The target is a bacterial response regulator: MSKQKRILIIEDDVYIRDLYAEILGEAGYDVATAVDGEEGLVKAKIGGYHLILLDVMMPKLDGLGVLHGLQQNPPQNPNGQVILLTNLAQDEVVQEALKTGANDFVIKSDLNPQELLTRLESYLT

The starting binder is a nanobody: QLQLVESGGGLVQAGGSMRLSCAASRNADFISMGWHRQAPGKQRELVAKIVRGLTLYADSVKGRFTISRDNTKNTVYLQMNSLKVEDTAVYYCAALEYGGPLPYWGQGTQVTVSS

The predicted pose of the binder on its target:
């Protein structure tokens, strides 16, 4: 079996999603993506991701909805940490998500690609 | 290795106040520190936590409880005011460290609020 770390990116912005997938893929991770919360929840319920990157604001099912779905029906093969992607740490939705199962957050505008990679790898060690 | 040491629990009358403390046994860079509680027959629930300086509270305790952290001691506090019988529970300190998938938990301290 592969020991490669598995990362799920749930992000509706195609440019952010593709950039993060490229950075993490080139760093050697097994990267899966979802374009909205409905697809994201389906994938996250399969379980076994060592890291989930979860955007807060998405169509169909937002980030808080994904967290509620996982809380109600946790996967048998548990996931690792769930890290929120946000532009604003004091957003009430971010605060509620942190109370609902998200472990931390990253402010997208604060980090260049190299700083982002370093931050995300700190959750995987 | 890492231990969380809780103190400050006990018996208090409704309407009273109590302060809980939790100290980490070593210096560590924690993503979050906080408090959960478990009443008899109920699931453990979040009470309050600090994530990167952001303070978060369960709706049932907002305005009555205040969480704070001593930056120099890796210690987290829970000031509990206007206590209700419904606040009776074992209170657990929790801390999540970078690189760890699961939080560390303290041994728990009993808080009993009598009418």
């Amino acid at each position: 079996m592969s020991k490669q770390k598995r990362i799920l990116i749930i992000e509706d912005d195609v440019y952010i999603r593709d950039l993060y997938a490229e950075i993490l893929g080139e760093a050697g991770y097994d990267v899966a993506t979802a374009v909205d919360g409905e697809e994201g929840l389906v994938k996250a319920k399969i379980g076994g991701y060592h890291l989930i990157l979860l955007d807060v604001m998405m169509p169909k099912l937002d980030g808080l909805g994904v967290l509620h779905g996982l809380q109600q029906n946790p996967p048998q093969n548990p996931n690792g940490q769930v890290i929120l992607l946000t532009n604003l740490a004091q957003d009430e939705v971010v605060q509620e998500a942190l109370k609902t199962g998200a472990n931390d957050f990253v402010i997208k505008s604060d980090l260049n690609p190299q700083e982002l990679l370093t931050r995300l790898e700190s959750y995987l060690t | 290795q890492l231990q969380l040491v809780e103190s400050g629990g006990g018996l208090v009358q409704a309407g009273g106040s109590m302060r809980l403390s939790c100290a980490a046994s070593r210096n560590a860079d924690f993503i979050s520190m906080g408090w959960h509680r478990q009443a008899p027959g109920k699931q453990r629930e979040l009470v309050a936590k600090i994530v990167r300086g952001l303070t978060l509270y369960a709706d049932s305790v907002k305005g009555r409880f205040t969480i704070s952290r001593d930056n120099t001691k890796n210690t987290v506090y829970l000031q509990m005011n206007s206590l209700k019988v419904e606040d009776t529970a074992v209170y657990y300190c929790a801390a999540l460290e970078y690189g760890g998938p699961l939080p560390y938990w303290g041994q728990g301290t009993q808080v009993t609020v009598s009418s």

The site spans the target's helical residues Gln95, Leu98, Lys99, Ser122 and Tyr123, strand residues Asp104 and Phe105, and loop residues including Gln81 and Asn103. Numbering is sequential along each chain, with no antibody scheme. All structures and outcomes here come from computation, and none has been measured.

Trial 1 makes G100N in CDR3, where the glycine's backbone hydrogen-bonds to target Gln81. The modelled complex is likely tighter than with the starting binder, and this design becomes the parent, the base for further replacements. Asn100 keeps the backbone bond, and binder Pro101 now rests against target Gly80. Asparagine is less flexible than glycine and may help settle the loop.

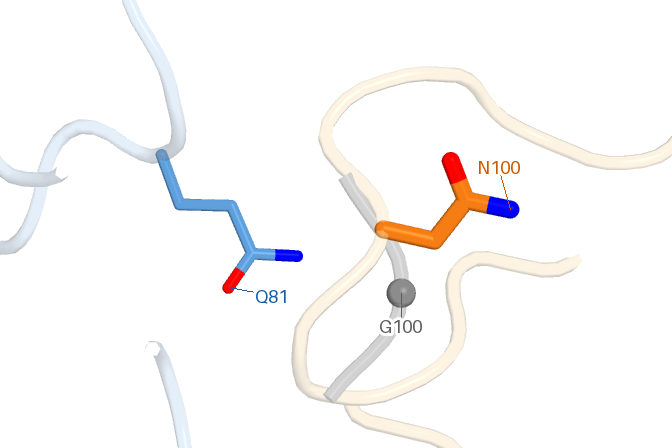
G100N beside target Gln81, with the old side chain in gray, the new one in orange and the target in blue. Throughout, dashed lines are the polar contacts of just the one model drawn; the text goes by what most predictions agree on, which may be fewer bonds.

Trial 2 makes I31S in CDR1, where the isoleucine lies against target Asp104 and Tyr123. With this replacement, predicted recognition deteriorates sharply. Ser31 only grazes target Asn103 and Asp104, binder Val51 loses target Leu98, and binder Arg52 loses its hydrogen bond to target Tyr123. The isoleucine's nonpolar bulk probably helps seat CDR2 as well.

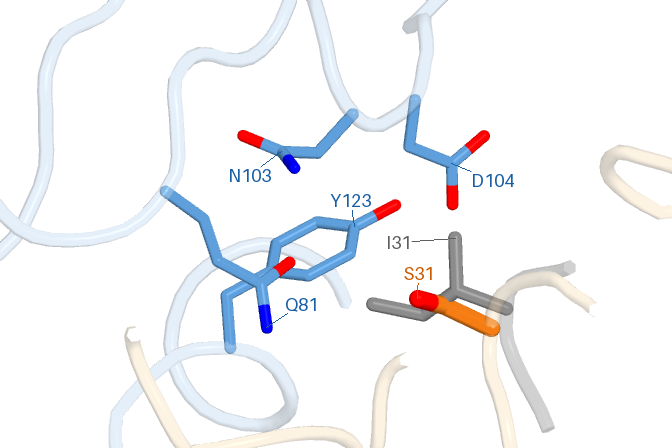
I31S with target Gln81, Asn103, Asp104 and Tyr123.

Trial 3 makes V51R in CDR2, where the valine nestles against target Leu98, Asp104 and Phe105. Given V51R, the model expects greatly diminished binding. It cannot place the binder reliably, so the new contacts are unknown. A long, charged side chain presumably fits poorly in this compact, largely nonpolar spot.

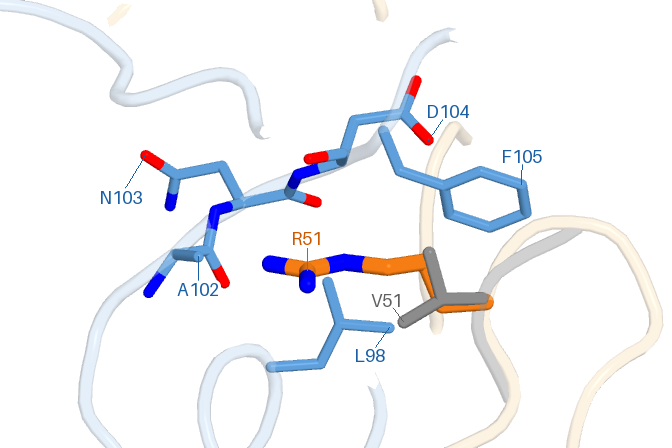
V51R laid onto the parent's pose, with target Leu98, Asp104 and Phe105.

Trial 4 makes R52M in CDR2. The arginine touches target Asp104 and Phe105, forms a salt bridge with that aspartate and hydrogen-bonds to target Tyr123, while sitting near the like charge of target Arg119. The complex is predicted to be far looser than the parent's, and no dependable arrangement emerges. Methionine offers length without a hydrogen-bond donor, which suggests that target Asp104 needs a polar partner.

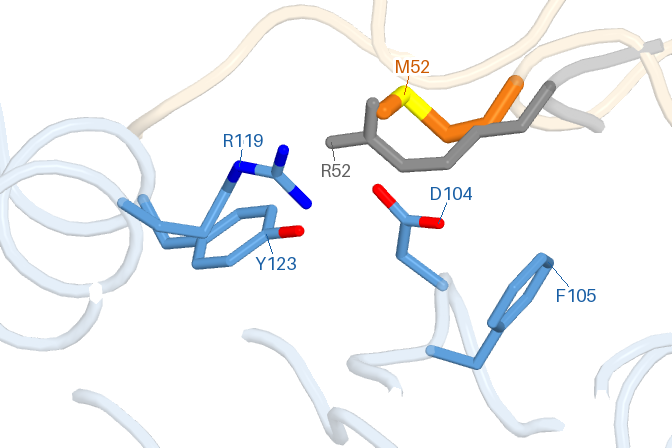
R52M with target Asp104, Phe105, Arg119 and Tyr123.

Trial 5 makes R52K, replacing the same arginine beside target Asp104, Phe105 and Tyr123. Should lysine take its place, recognition is expected to deteriorate. Yet Lys52 reproduces the arginine's contacts, remains near target Arg119 and adds a hydrogen bond to the backbone of target Phe105. The contacts do not explain the loss.

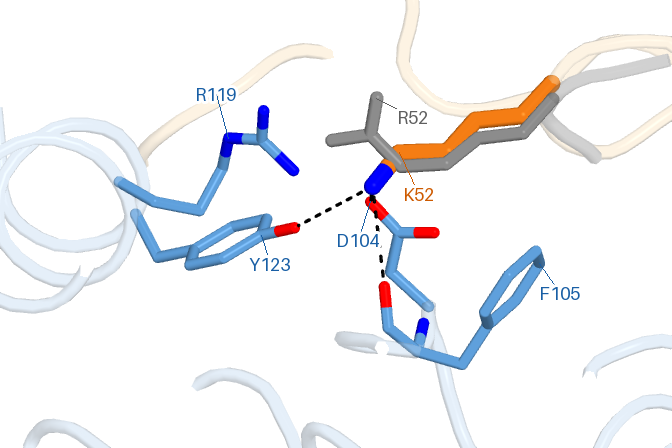
R52K with target Asp104, Phe105, Arg119 and Tyr123.

Trial 6 makes G53D at a CDR2 glycine with no lasting target contact. The model expects essentially unaltered binding, so the parent stays. Asp53 also fails to engage the target, which probably explains why its charge matters little.

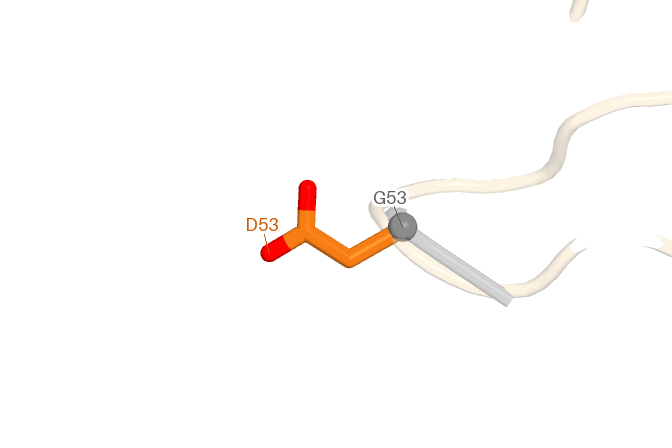
G53D, with no target residue close enough to draw.

Trial 7 makes P103A at a CDR3 proline that has no consistent partner on the target. The modelled complex is likely no different from the parent's, and the proline is kept. Binder Ala103 gains no contact, and the ring's rigidity seems dispensable here.

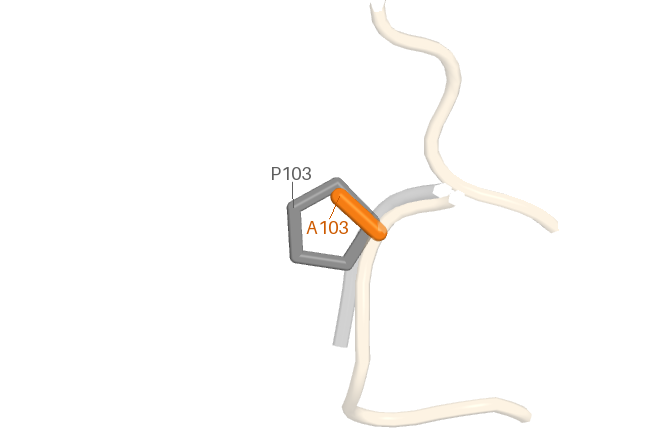
P103A, with no target residue near enough to show.

Trial 8 makes L54F in CDR2, where the parent's leucine brushes target Ala89, Gln90, Leu98 and Phe105. With phenylalanine there, predicted recognition deteriorates severely. The binder's placement becomes uncertain. Light contact need not mean spare room, and a rigid aromatic ring may not fit where leucine does.

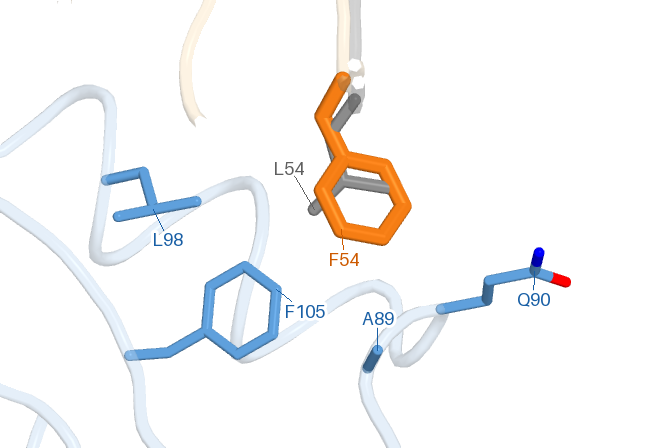
L54F with target Ala89, Gln90, Leu98 and Phe105.

Trial 9 makes R52Y at the arginine that pairs with target Asp104 and reaches target Phe105 and Tyr123. Given tyrosine, the model expects much weaker binding and yields no trustworthy geometry. Tyrosine can donate a hydrogen bond, but its bulky ring probably cannot present the hydroxyl to that aspartate without crowding the site.

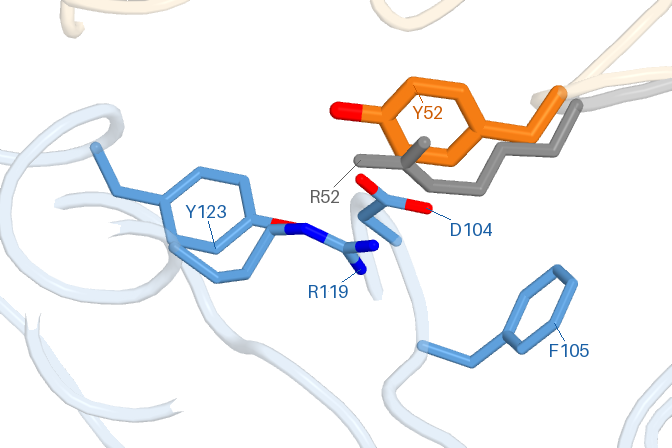
R52Y laid onto the parent's pose, with target Asp104, Phe105, Arg119 and Tyr123.

Trial 10 makes V51E at the valine contacting target Leu98, Asp104 and Phase105. The predicted complex is far looser than the parent's, with no well-defined binding mode. Glutamate would likely bury a negative charge next to the target's aspartate. Since both charges fare badly, the position appears to call for a small nonpolar residue.

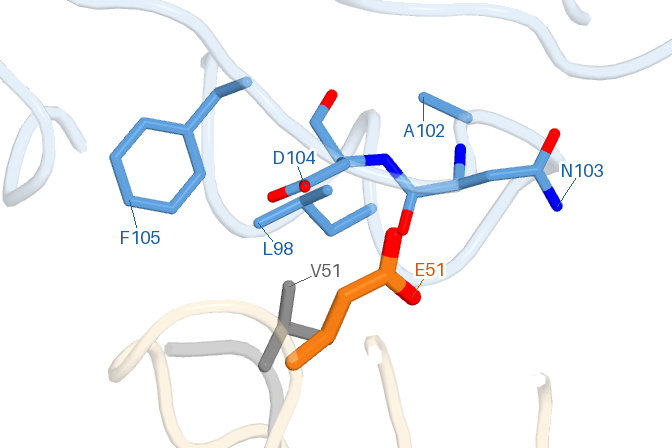
V51E laid onto the parent's pose, with target Leu98, Asp104 and Phe105.

Trial 11 makes G99P in CDR3, where the glycine skims target Gln81 and the stretch from Ser122 to Thr125. Should this replacement be made, recognition is expected to fall steeply. Pro99 meets target Thr125 and bonds through its backbone to target Gln81, while binder Tyr98 gains contacts with target Gln81 and Asn103. However, binder Ile31 and Arg52 lose their hold on target Tyr123, and binder Val51 leaves target Asp104. Proline may reshape CDR3 at the expense of the other loops.

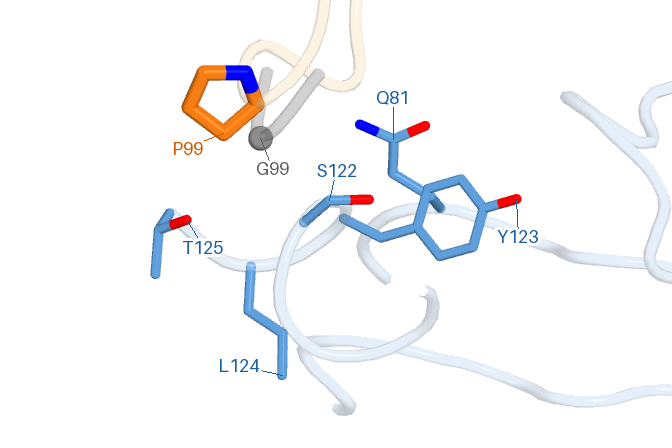
G99P with target Gln81, Ser122, Tyr123, Leu124 and Thr125.

Trial 12 makes E97N in CDR3, where the glutamate's backbone hydrogen-bonds to target Gln81. Given E97N, the model expects improved binding, and it joins G100N in the parent. Asn97 makes the same bond, so the contacts leave the gain unexplained. Shedding a negative charge against an acidic target is one possible reason.

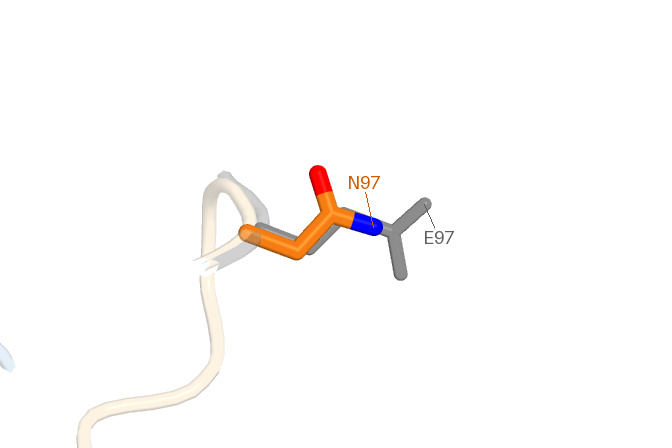
E97N, with no target residue close enough to draw.

Trial 13 makes R52S. In this parent the arginine lies against target Asp104 and Phe105, keeping its salt bridge and its proximity to target Arg119. The modelled complex is likely tighter, and R52S is carried forward. Ser52 hydrogen-bonds to target Asp104 and still touches target Phe105, though binder Val51 loses that ring. Serine plausibly satisfies the aspartate without the bulk of tyrosine or the repulsion that arginine and lysine face.

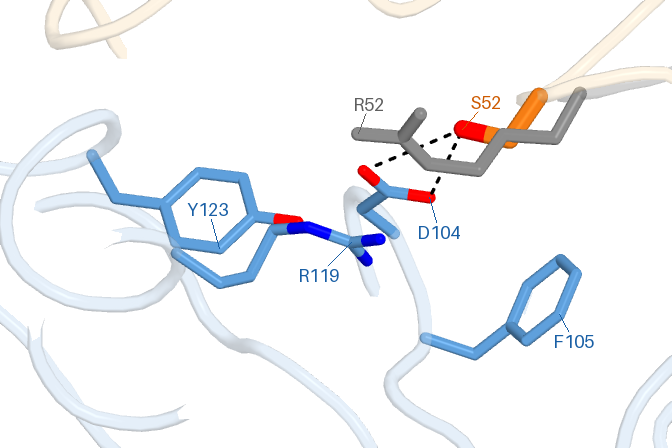
R52S with target Asp104, Phe105, Arg119 and Tyr123.

Trial 14 makes T55A at a CDR2 threonine with no persistent target contact. With alanine, predicted recognition continues much as before, and the replacement is not adopted. Ala55 finds no partner either, suggesting that this side chain contributes little to the interface.

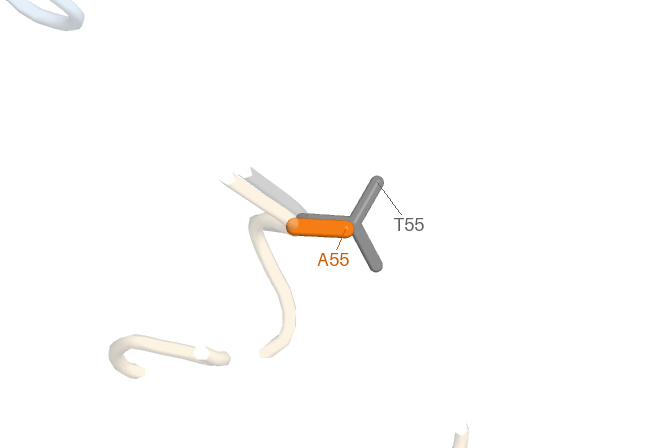
T55A, with no target residue near enough to show.

Trial 15 makes N100K at the asparagine whose backbone bonds to target Gln81. Given lysine, the model expects diminished binding, so Asn100 stays. The backbone bond survives, and the contacts offer no explanation. Asparagine may suit the local loop shape better than either glycine or lysine.

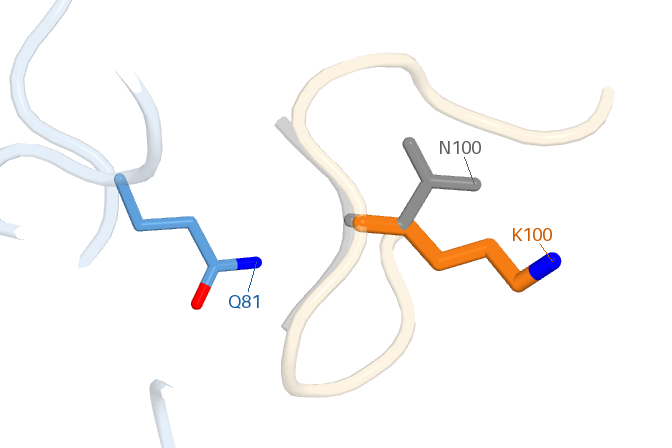
N100K beside target Gln81.

Trial 16 makes S52K, where the serine hydrogen-bonds to target Asp104 and touches target Phe105. The complex is predicted to be far looser than the parent's. Lys52 forms a salt bridge with the aspartate and bonds to the phenylalanine's backbone, but it returns positive charge to the vicinity of target Arg119, and binder Gly99 loses its backbone bond to target Gln81. Length and repulsion apparently outweigh the added bonds.

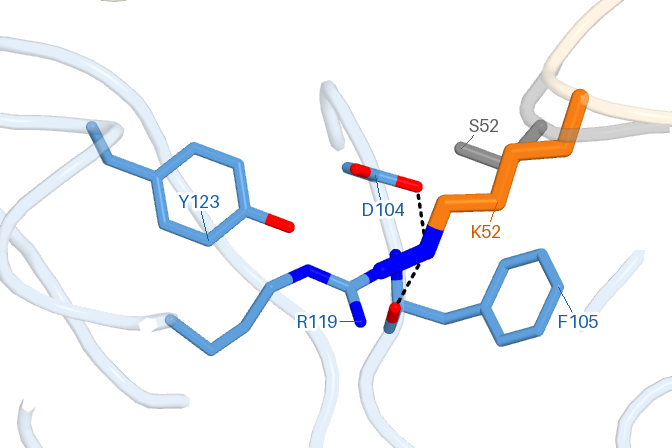
S52K with target Asp104, Phe105, Arg119 and Tyr123.

The best design overall carries R52S/E97N/G100N, has a confidently modelled interface and is predicted to bind far better than the start: QLQLVESGGGLVQAGGSMRLSCAASRNADFISMGWHRQAPGKQRELVAKIVSGLTLYADSVKGRFTISRDNTKNTVYLQMNSLKVEDTAVYYCAALNYGNPLPYWGQGTQVTVSS

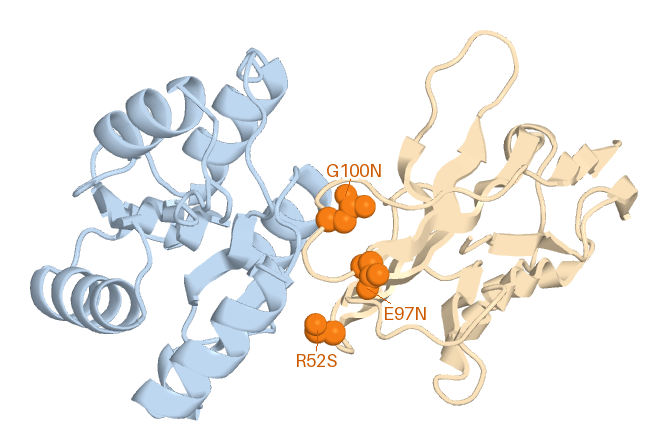
The whole final complex, with the target in pale blue, the binder in pale orange and the R52S/E97N/G100N side chains as orange spheres.

The predictions favor a binder that covers target Leu98, Asp104, Phe105 and Tyr123 with modest aliphatic side chains, as Ile31, Val51 and Leu54 do. Beside them, position 52 is best served by a small, neutral hydrogen-bond donor for target Asp104, with serine preferred even over residues that form a salt bridge. In CDR3, they favor Asn97, Gly99 and Asn100, whose backbones engage target Gln81. Binder Leu46, Lys49, Leu56 and Tyr57 meet the target helix around Leu98 and Lys99, binder Leu96 meets target Asn103, and binder Tyr98 covers target Ser122 and Tyr123, but their preferences are untested.

The replacements tried at binder positions 53, 55 and 103 make little predicted difference. The models argue against shrinking binder position 31 to serine, a charge at 51, a long or aromatic side chain at 52, phenylalanine at 54, proline at 99 and lysine at 100.